# Designing a minibinder against a HEPN AbiU2-like protein

The target is a HEPN AbiU2-like domain-containing protein from unclassified Elusimicrobiota, possibly a single domain of it.

Target sequence: MSIDKITEVAVSLYAIAHSQITHIIDFIDKICKKDFEEHIEFGKAKRNKIGLEFMFFFLHITHRMAIRMLKEETAWELKEEQKKIFMNHTMSSLIEDLEYKRKEFEIALELMLNERQLEYTKYKEFPMKDEGLKDTLLWEFGKHISEAAGYPMNIRLIMGACEEAFTFIDAINWKEWFNKFKK

Starting minibinder: ESWAARNLRRLIAKTGGNAEIAGALAKIYRFFFESDEEYERFLASLPEDTRRGILAELREFDAH

Folding the sequences together gives this model.
Amino acid sequence: MSIDKITEVAVSLYAIAHSQITHIIDFIDKICKKDFEEHIEFGKAKRNKIGLEFMFFFLHITHRMAIRMLKEETAWELKEEQKKIFMNHTMSSLIEDLEYKRKEFEIALELMLNERQLEYTKYKEFPMKDEGLKDTLLWEFGKHISEAAGYPMNIRLIMGACEEAFTFIDAINWKEWFNKFKK
Amino acid sequence: ESWAARNLRRLIAKTGGNAEIAGALAKIYRFFFESDEEYERFLASLPEDTRRGILAELREFDAH
Repeated sequence: MSIDKITEVAVSLYAIAHSQITHIIDFIDKICKKDFEEHIEFGKAKRNKIGLEFMFFFLHITHRMAIRMLKEETAWELKEEQKKIFMNHTMSSLIEDLEYKRKEFEIALELMLNERQLEYTKYKEFPMKDEGLKDTLLWEFGKHISEAAGYPMNIRLIMGACEEAFTFIDAINWKEWFNKFKK
Repeated sequence: ESWAARNLRRLIAKTGGNAEIAGALAKIYRFFFESDEEYERFLASLPEDTRRGILAELREFDAH
């Protein structure tokens, strides 16, 4: 497997997820407008929070799909490449001088990412037959979205986030992307 | 306590007293606070030594 193929897939999947950030934020905002009479349209801070939680979730889901469908070594190489893309993109958005204290920013971003990744490792992706959504990766993502939106543990927001995330994951042709690595 | 404040406090604790990393975290998290007033109140709530270290780092970032 060439490194060029890993980078191509990592960039493409990152771009696909990044293109969905506005959609997921607006979807959550719409639910809030319907459910909360005094809801004010999300400002920059809430949009940043929800976008960050979505990217943490997507990076985790991509790794789970890769572990399932690729050689373990390749799945970990993809994860490391996606982490680099996330960190570089995030730093370029936040820092004018990318070389000033670069190591400290990289460590800080890695702490943020790793904390959520370790949390997500505890959960199944989807409910088992006849089980509810609780204690699943989707449910935990929904809880983080609900909290980031300012309405912690709101069932309607949790369920909406779960459904939207599932729809998005299901729409990605993971097999087609990962077949670029096989052979 | 808000999402931003709770998460930043937990992350700062994980720095083990490294003011440069804690300062970087605070710089990044500025984008997640709803207002400058909330952000300043959060910084004021930190233990004195931690707050001084972070503020010094934030001043360095602003000067650079």

All structures and binding effects here are computed, and would take experiments to confirm.

## 1. Lysine at position 28

Problem: Can the binder's second helix carry a positive charge at position 28?

Solution: Lysine in place of Ile28 is predicted to be very harmful. The isoleucine rests against the target's Leu94, Phe105, Leu109 and Met112, and with lysine the model finds no reliable pose. Burying a charge among these oily side chains is probably too costly.

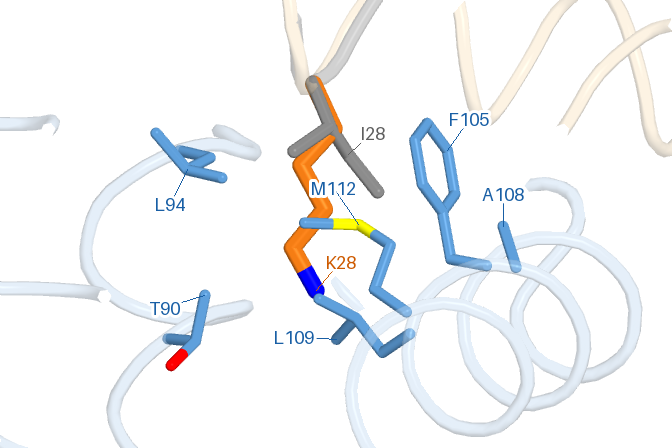
Lysine in place of Ile28, laid onto the earlier pose near Leu94, Phe105 and Met112, with the old side chain gray, the new one orange and target residues blue. Only one of the repeated predictions is pictured each time, with dashes for its possible hydrogen bonds; only those that persist from model to model count as bonds in the text.

## 2. Phenylalanine at position 28

Problem: How does an aromatic ring fare in the same spot?

Solution: Phenylalanine in place of Ile28 is predicted to bind much worse than the starting design, again with no dependable pose. The ring is hydrophobic but larger and flatter than isoleucine, so shape seems to matter here too.

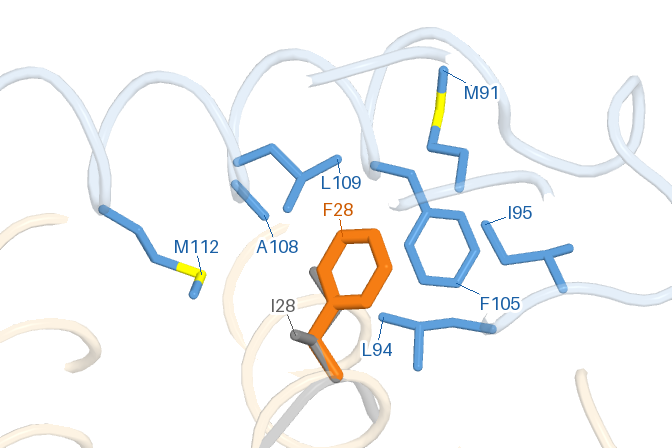
Phenylalanine in place of Ile28, laid onto the earlier pose near the target's Leu94, Phe105 and Leu109.

## 3. Glutamine at position 11

Problem: What does a polar side chain do at position 11, in the first helix?

Solution: Glutamine in place of Leu11 underperforms badly in silico. Leucine touches the target's Leu111 and Met112. Glutamine keeps Met112 and adds a hydrogen bond to Glu115, but loses Leu111. The new bond apparently cannot repay the lost hydrophobic contact.

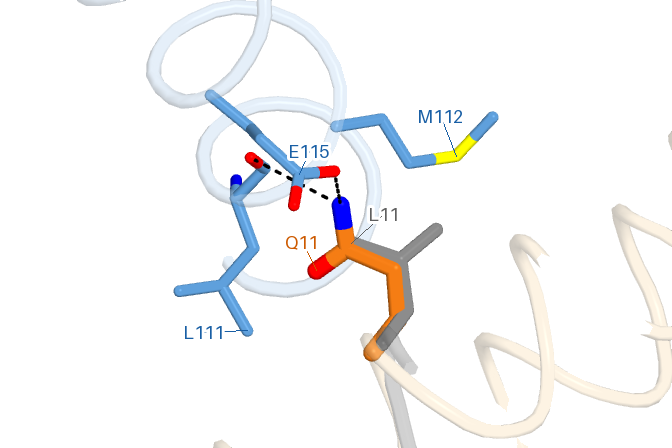
Glutamine in place of Leu11, with the target's Leu111, Met112 and Glu115.

## 4. Leucine at position 33

Problem: What happens when the loop after the second helix trades a ring for a branched chain?

Solution: Leucine in place of Phe33 is predicted to impair binding. Both residues only graze the target's Ala45, so direct contacts do not explain the result. The binder's Ile28 also loses the target's Leu94, which may reflect a small shift in the fit.

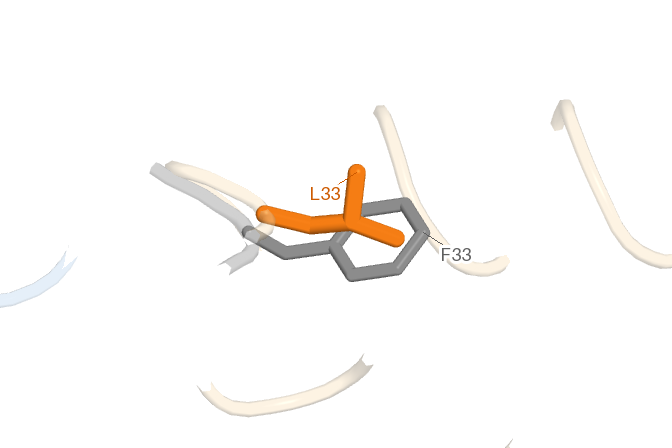
Leucine in place of Phe33, with no target residue close enough to draw.

## 5. Glutamine at position 21

Problem: Does an amide suit position 21, in the second helix?

Solution: With glutamine in place of Ile21, the variant is far less likely to bind, by the model. Isoleucine lies against the target's Glu104, Ile107 and Ala108, whereas the variant has no trustworthy pose. An amide is probably a poor partner for this largely nonpolar patch.

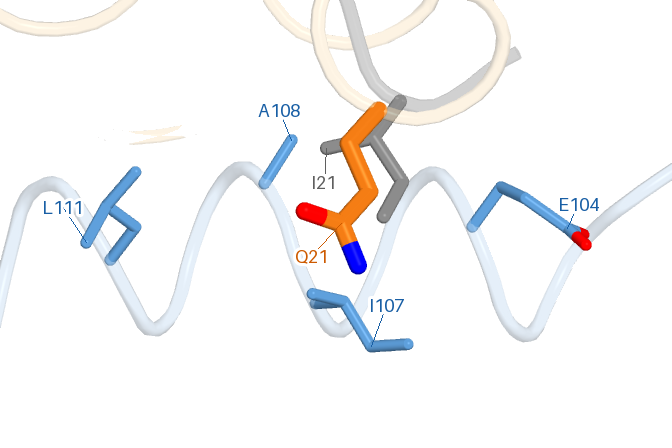
Glutamine in place of Ile21, with the target's Glu104, Ile107 and Ala108.

## 6. Glutamate at position 11

Problem: How does position 11 respond to a negative charge?

Solution: Glutamate in place of Leu11 is predicted to impair binding severely. The binder adopts a different pose, with residue 11 touching the target's Ile16 instead of Leu111 and Met112. The original site plausibly disfavors an acid, being greasy and next to the target's own Glu115.

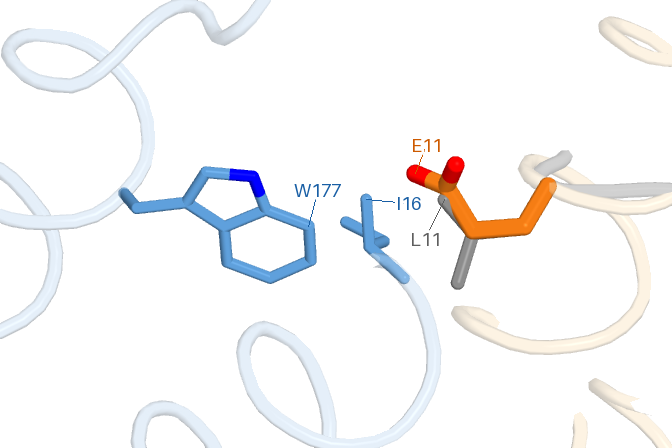
Glutamate in place of Leu11, with the old binder laid onto the new pose near the target's Ile16 and Trp177.

## 7. Methionine at position 64

Problem: Does the identity of the binder's C-terminal residue matter?

Solution: Methionine in place of His64 is predicted to be very harmful. Histidine leans on Tyr100 in a target loop, and without it no pose is convincing. A ring may suit tyrosine better than a flexible chain does, though this contact hardly explains so large an effect.

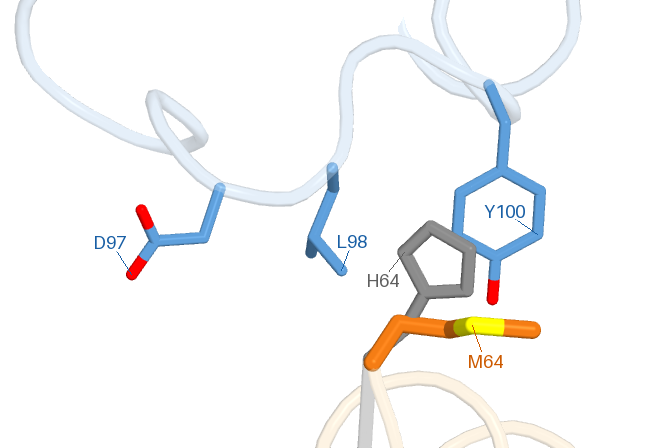
Methionine in place of His64, with the target's Asp97, Leu98 and Tyr100.

## 8. Glycine at position 57

Problem: What follows from removing the side chain at position 57, in the fourth helix?

Solution: Glycine in place of Glu57 is predicted to bind worse. Glutamate forms a salt bridge with the target's Lys101, while glycine makes no lasting contact. Glycine also tends to loosen helices, which may add to the cost.

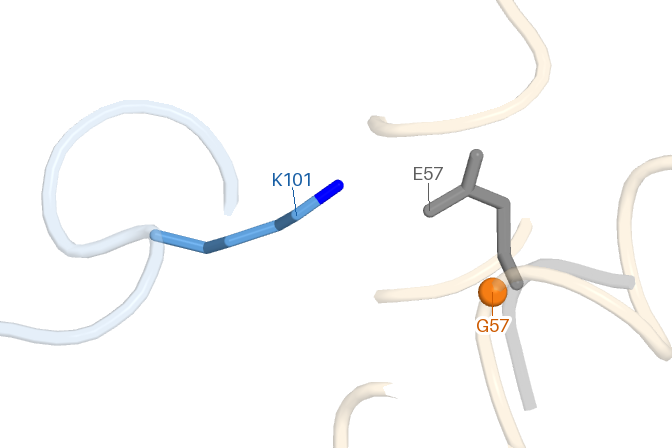
Glycine in place of Glu57, with the target's Lys101.

## 9. Aspartate at position 57

Problem: What about the same charge on a shorter side chain?

Solution: Aspartate in place of Glu57 underperforms by a wide margin in silico, and the model cannot place the binder with confidence. Charge alone seems insufficient. Aspartate may fall short of the target's Lys101 and is a poorer helix former, although neither explains why it fares worse than glycine.

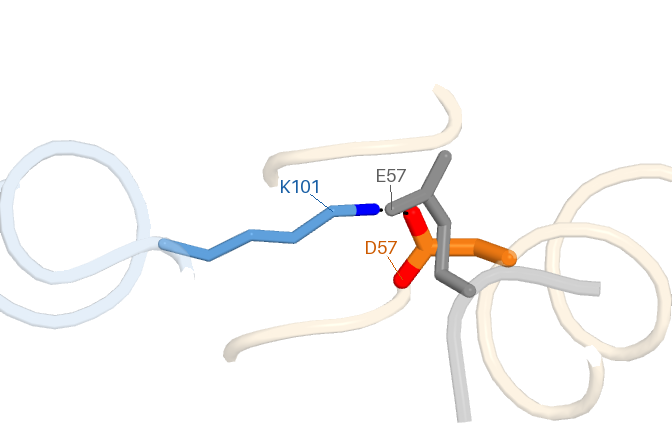
Aspartate in place of Glu57, with the target's Lys101.

## 10. Phenylalanine at position 3

Problem: How does a smaller aromatic ring do at the start of the first helix?

Solution: Phenylalanine in place of Trp3 is predicted to be harmful. Tryptophan spans the target's Lys49, Glu53, Glu147 and Ala148, but phenylalanine reaches only Glu147. The binder's Ile28 also slips off the target's Leu94. Bridging these target helices probably takes the broader ring.

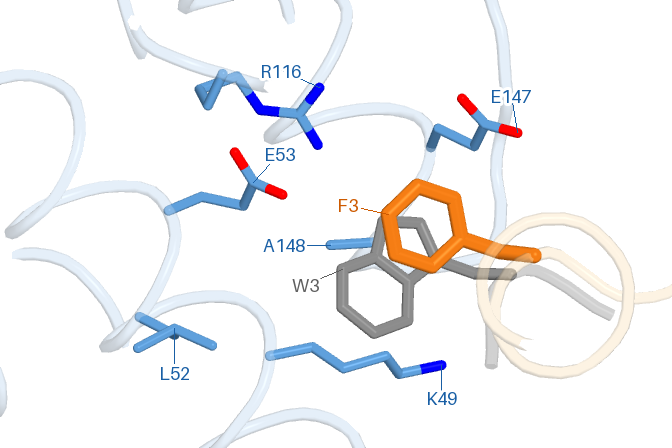
Phenylalanine in place of Trp3, with the target's Lys49, Glu53, Glu147 and Ala148.

## 11. Leucine at position 21

Problem: Is an isomer interchangeable with isoleucine at position 21?

Solution: Leucine in place of Ile21 is predicted to bind much worse. No reliable pose remains to show contact with the target's Glu104, Ile107 and Ala108. Size and hydrophobicity are essentially unchanged, which suggests that the position of the branch matters.

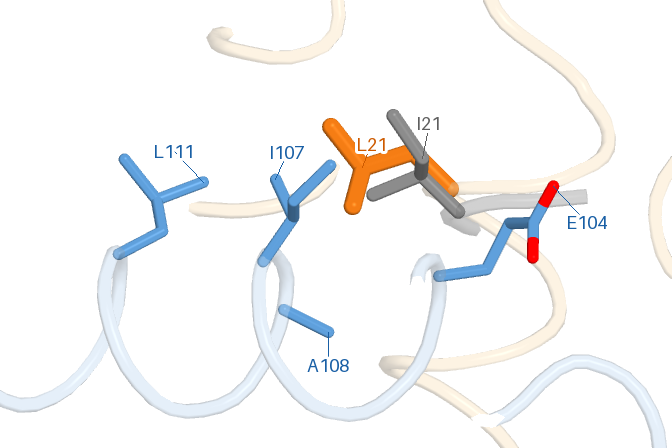
Leucine in place of Ile21, with the target's Glu104, Ile107 and Ala108.

## 12. Isoleucine at position 29

Problem: Can an aliphatic side chain do the job of the second helix's tyrosine?

Solution: Isoleucine in place of Tyr29 makes the variant far less likely to bind, by the model, and leaves its pose uncertain. Tyrosine sits against the target's Met112. Aromatic rings pair well with methionine, and isoleucine may lack the reach and flat face to substitute.

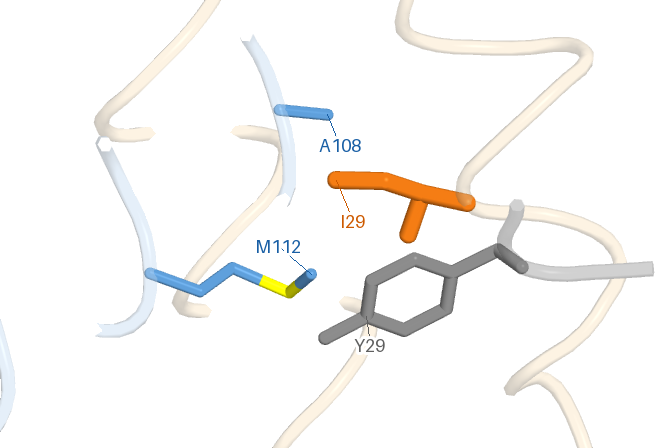
Isoleucine in place of Tyr29, with the target's Ala108 and Met112.

## 13. Lysine at position 21

Problem: What does a positive charge do at position 21, near the target's Glu104?

Solution: Lysine in place of Ile21 is predicted to impair binding greatly. No credible pose emerges to support a salt bridge with Glu104. Together with glutamine and leucine, this suggests that the surface at the target's Ile107 and Ala108 needs isoleucine's particular nonpolar shape.

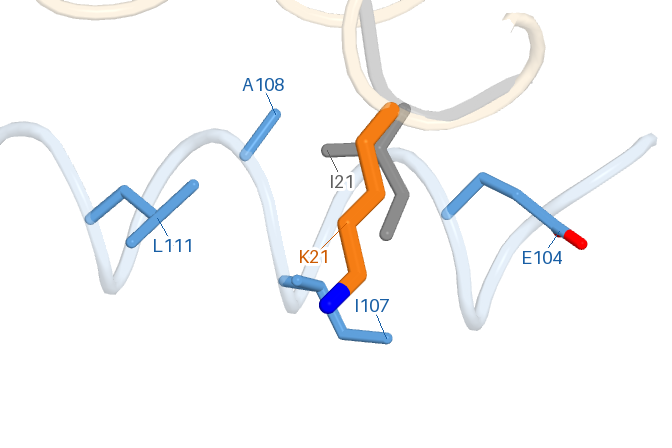
Lysine in place of Ile21, laid onto the earlier pose near the target's Glu104, Ile107 and Ala108.

## 14. Glutamine at position 57

Problem: What if position 57 keeps its length but drops its charge?

Solution: Glutamine in place of Glu57 is predicted to improve binding. The salt bridge with the target's Lys101 becomes a hydrogen bond. Meanwhile, the binder's Ile28 trades the target's Leu94 and Leu109 for Met91 and Ile95. Reach and polarity appear to matter more than charge. This variant becomes the best design so far.

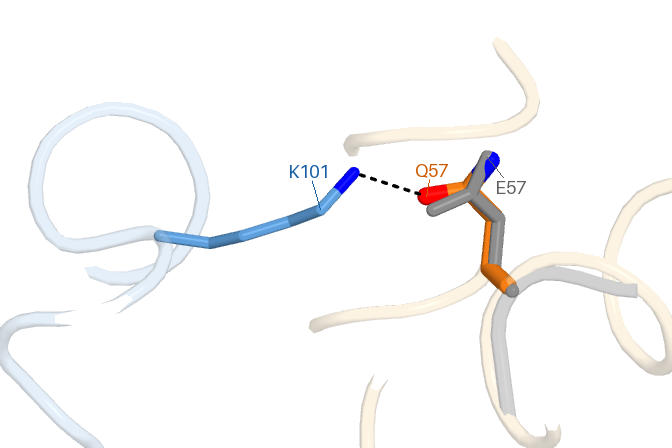
Glutamine in place of Glu57, with the target's Lys101.

## 15. Leucine at position 57

Problem: How does a nonpolar residue compare with that glutamine?

Solution: Leucine in place of Gln57 underperforms the best design so far in silico. It merely brushes the target's Lys101 and cannot hydrogen-bond to it. The binder's Glu60 also gives up a salt bridge with Lys101 for a hydrogen bond to Tyr100, and Ile28 shifts again. The lysine seems to favor a long polar partner, so Gln57 stays.

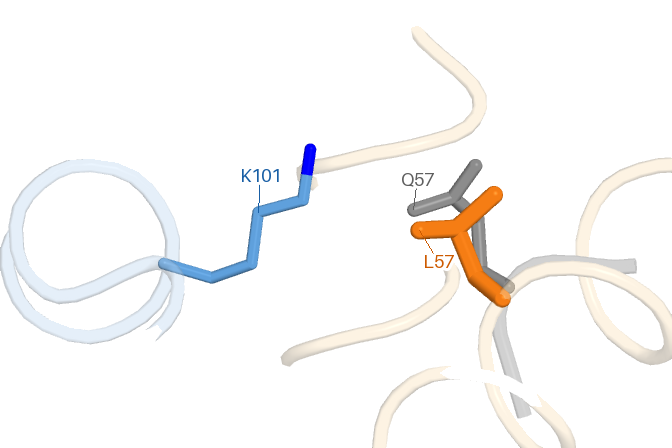
Leucine in place of Gln57, with the target's Lys101.

## 16. Proline at position 13

Problem: What does a proline do in the first helix?

Solution: Proline in place of Ala13 is predicted to be helpful. Neither residue holds a contact with the target, so the effect is presumably indirect, perhaps through a bend in the helix. The binder's Trp3 gains a hydrogen bond to the target's Glu53, Leu11 moves from Leu111 to Glu115, and Glu20 touches Glu104, while Ile28 leaves Met91 and Ile95. Pro13 joins Gln57 in the best design so far.

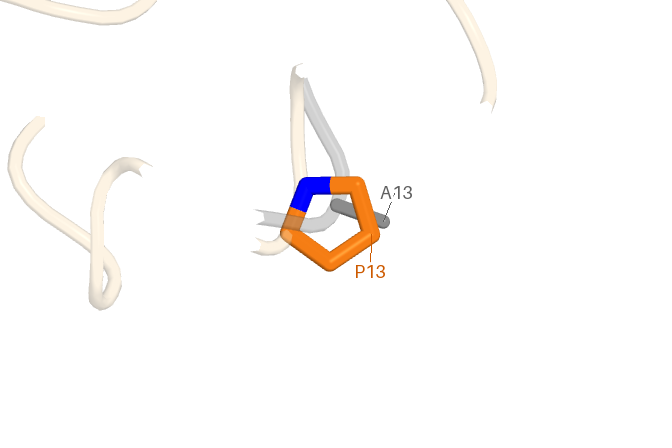
Proline in place of Ala13, with no target residue close enough to draw.

## 17. Asparagine at position 31

Problem: How does a small polar residue fare late in the second helix?

Solution: Asparagine in place of Phe31 outperforms the best design so far in silico. It keeps the backbone hydrogen bond to the target's Asn48 and the contact with Leu94, and adds a hydrogen bond to Leu94's backbone, a plausible source of the gain. The binder's Phe32 now reaches the target's Leu94 and Ile21 touches Ala108, though Glu20 no longer rests against Glu104. The replacement is kept.

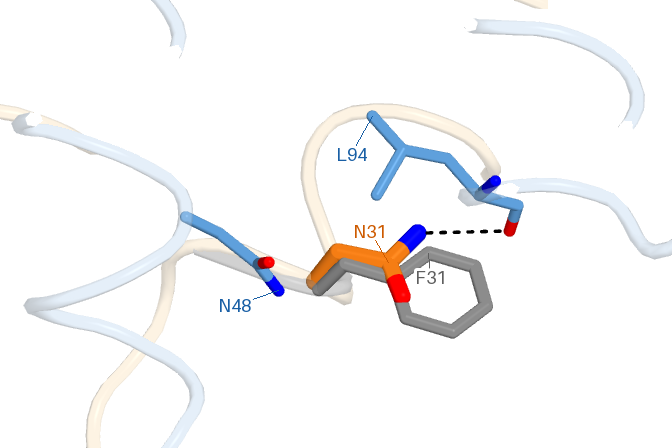
Asparagine in place of Phe31, with the target's Asn48 and Leu94.

## What this target wants

The best design overall carries Pro13, Asn31 and Gln57. It is predicted to bind far better than the starting design, with a confidently modelled interface.

Final minibinder: ESWAARNLRRLIPKTGGNAEIAGALAKIYRNFFESDEEYERFLASLPEDTRRGILAQLREFDAH

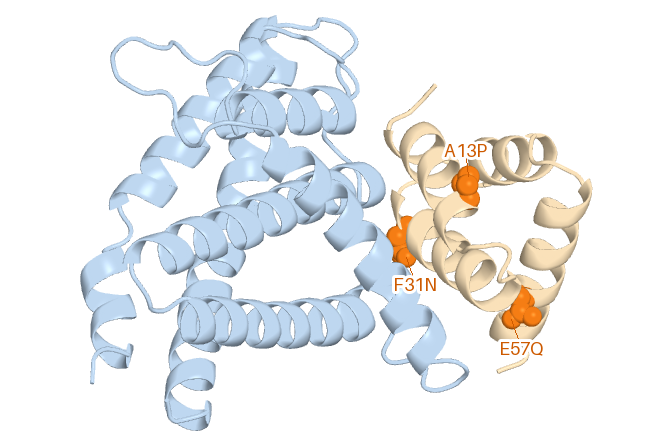
The final complex, with the target pale blue, the binder pale orange and the replaced side chains as orange spheres.

The predictions favor a closely fitted hydrophobic center. The binder's Ile21 covers the target's Ile107 and Ala108, and Ile28 meets Phe105, Leu109 and Met112. Leu11 and the ring of Tyr29 also gather around Met112. The binder's Leu25, Phe32 and Phe61 extend this surface, though they are untested.

Around that center, the model prefers a broad tryptophan at position 3, a small hydrogen-bonding amide at 31, and a long, neutral polar side chain at 57, although Gln57 keeps no steady contact with the target's Lys101 in the final complex. It also favors Pro13, Phe33 and His64, for reasons the contacts leave unclear.

The replacements to avoid, by these predictions, are polar or charged residues at binder positions 11, 21 and 28, changes of hydrophobic shape at 21, 28 and 29, a smaller ring at 3, and short or nonpolar residues at 57.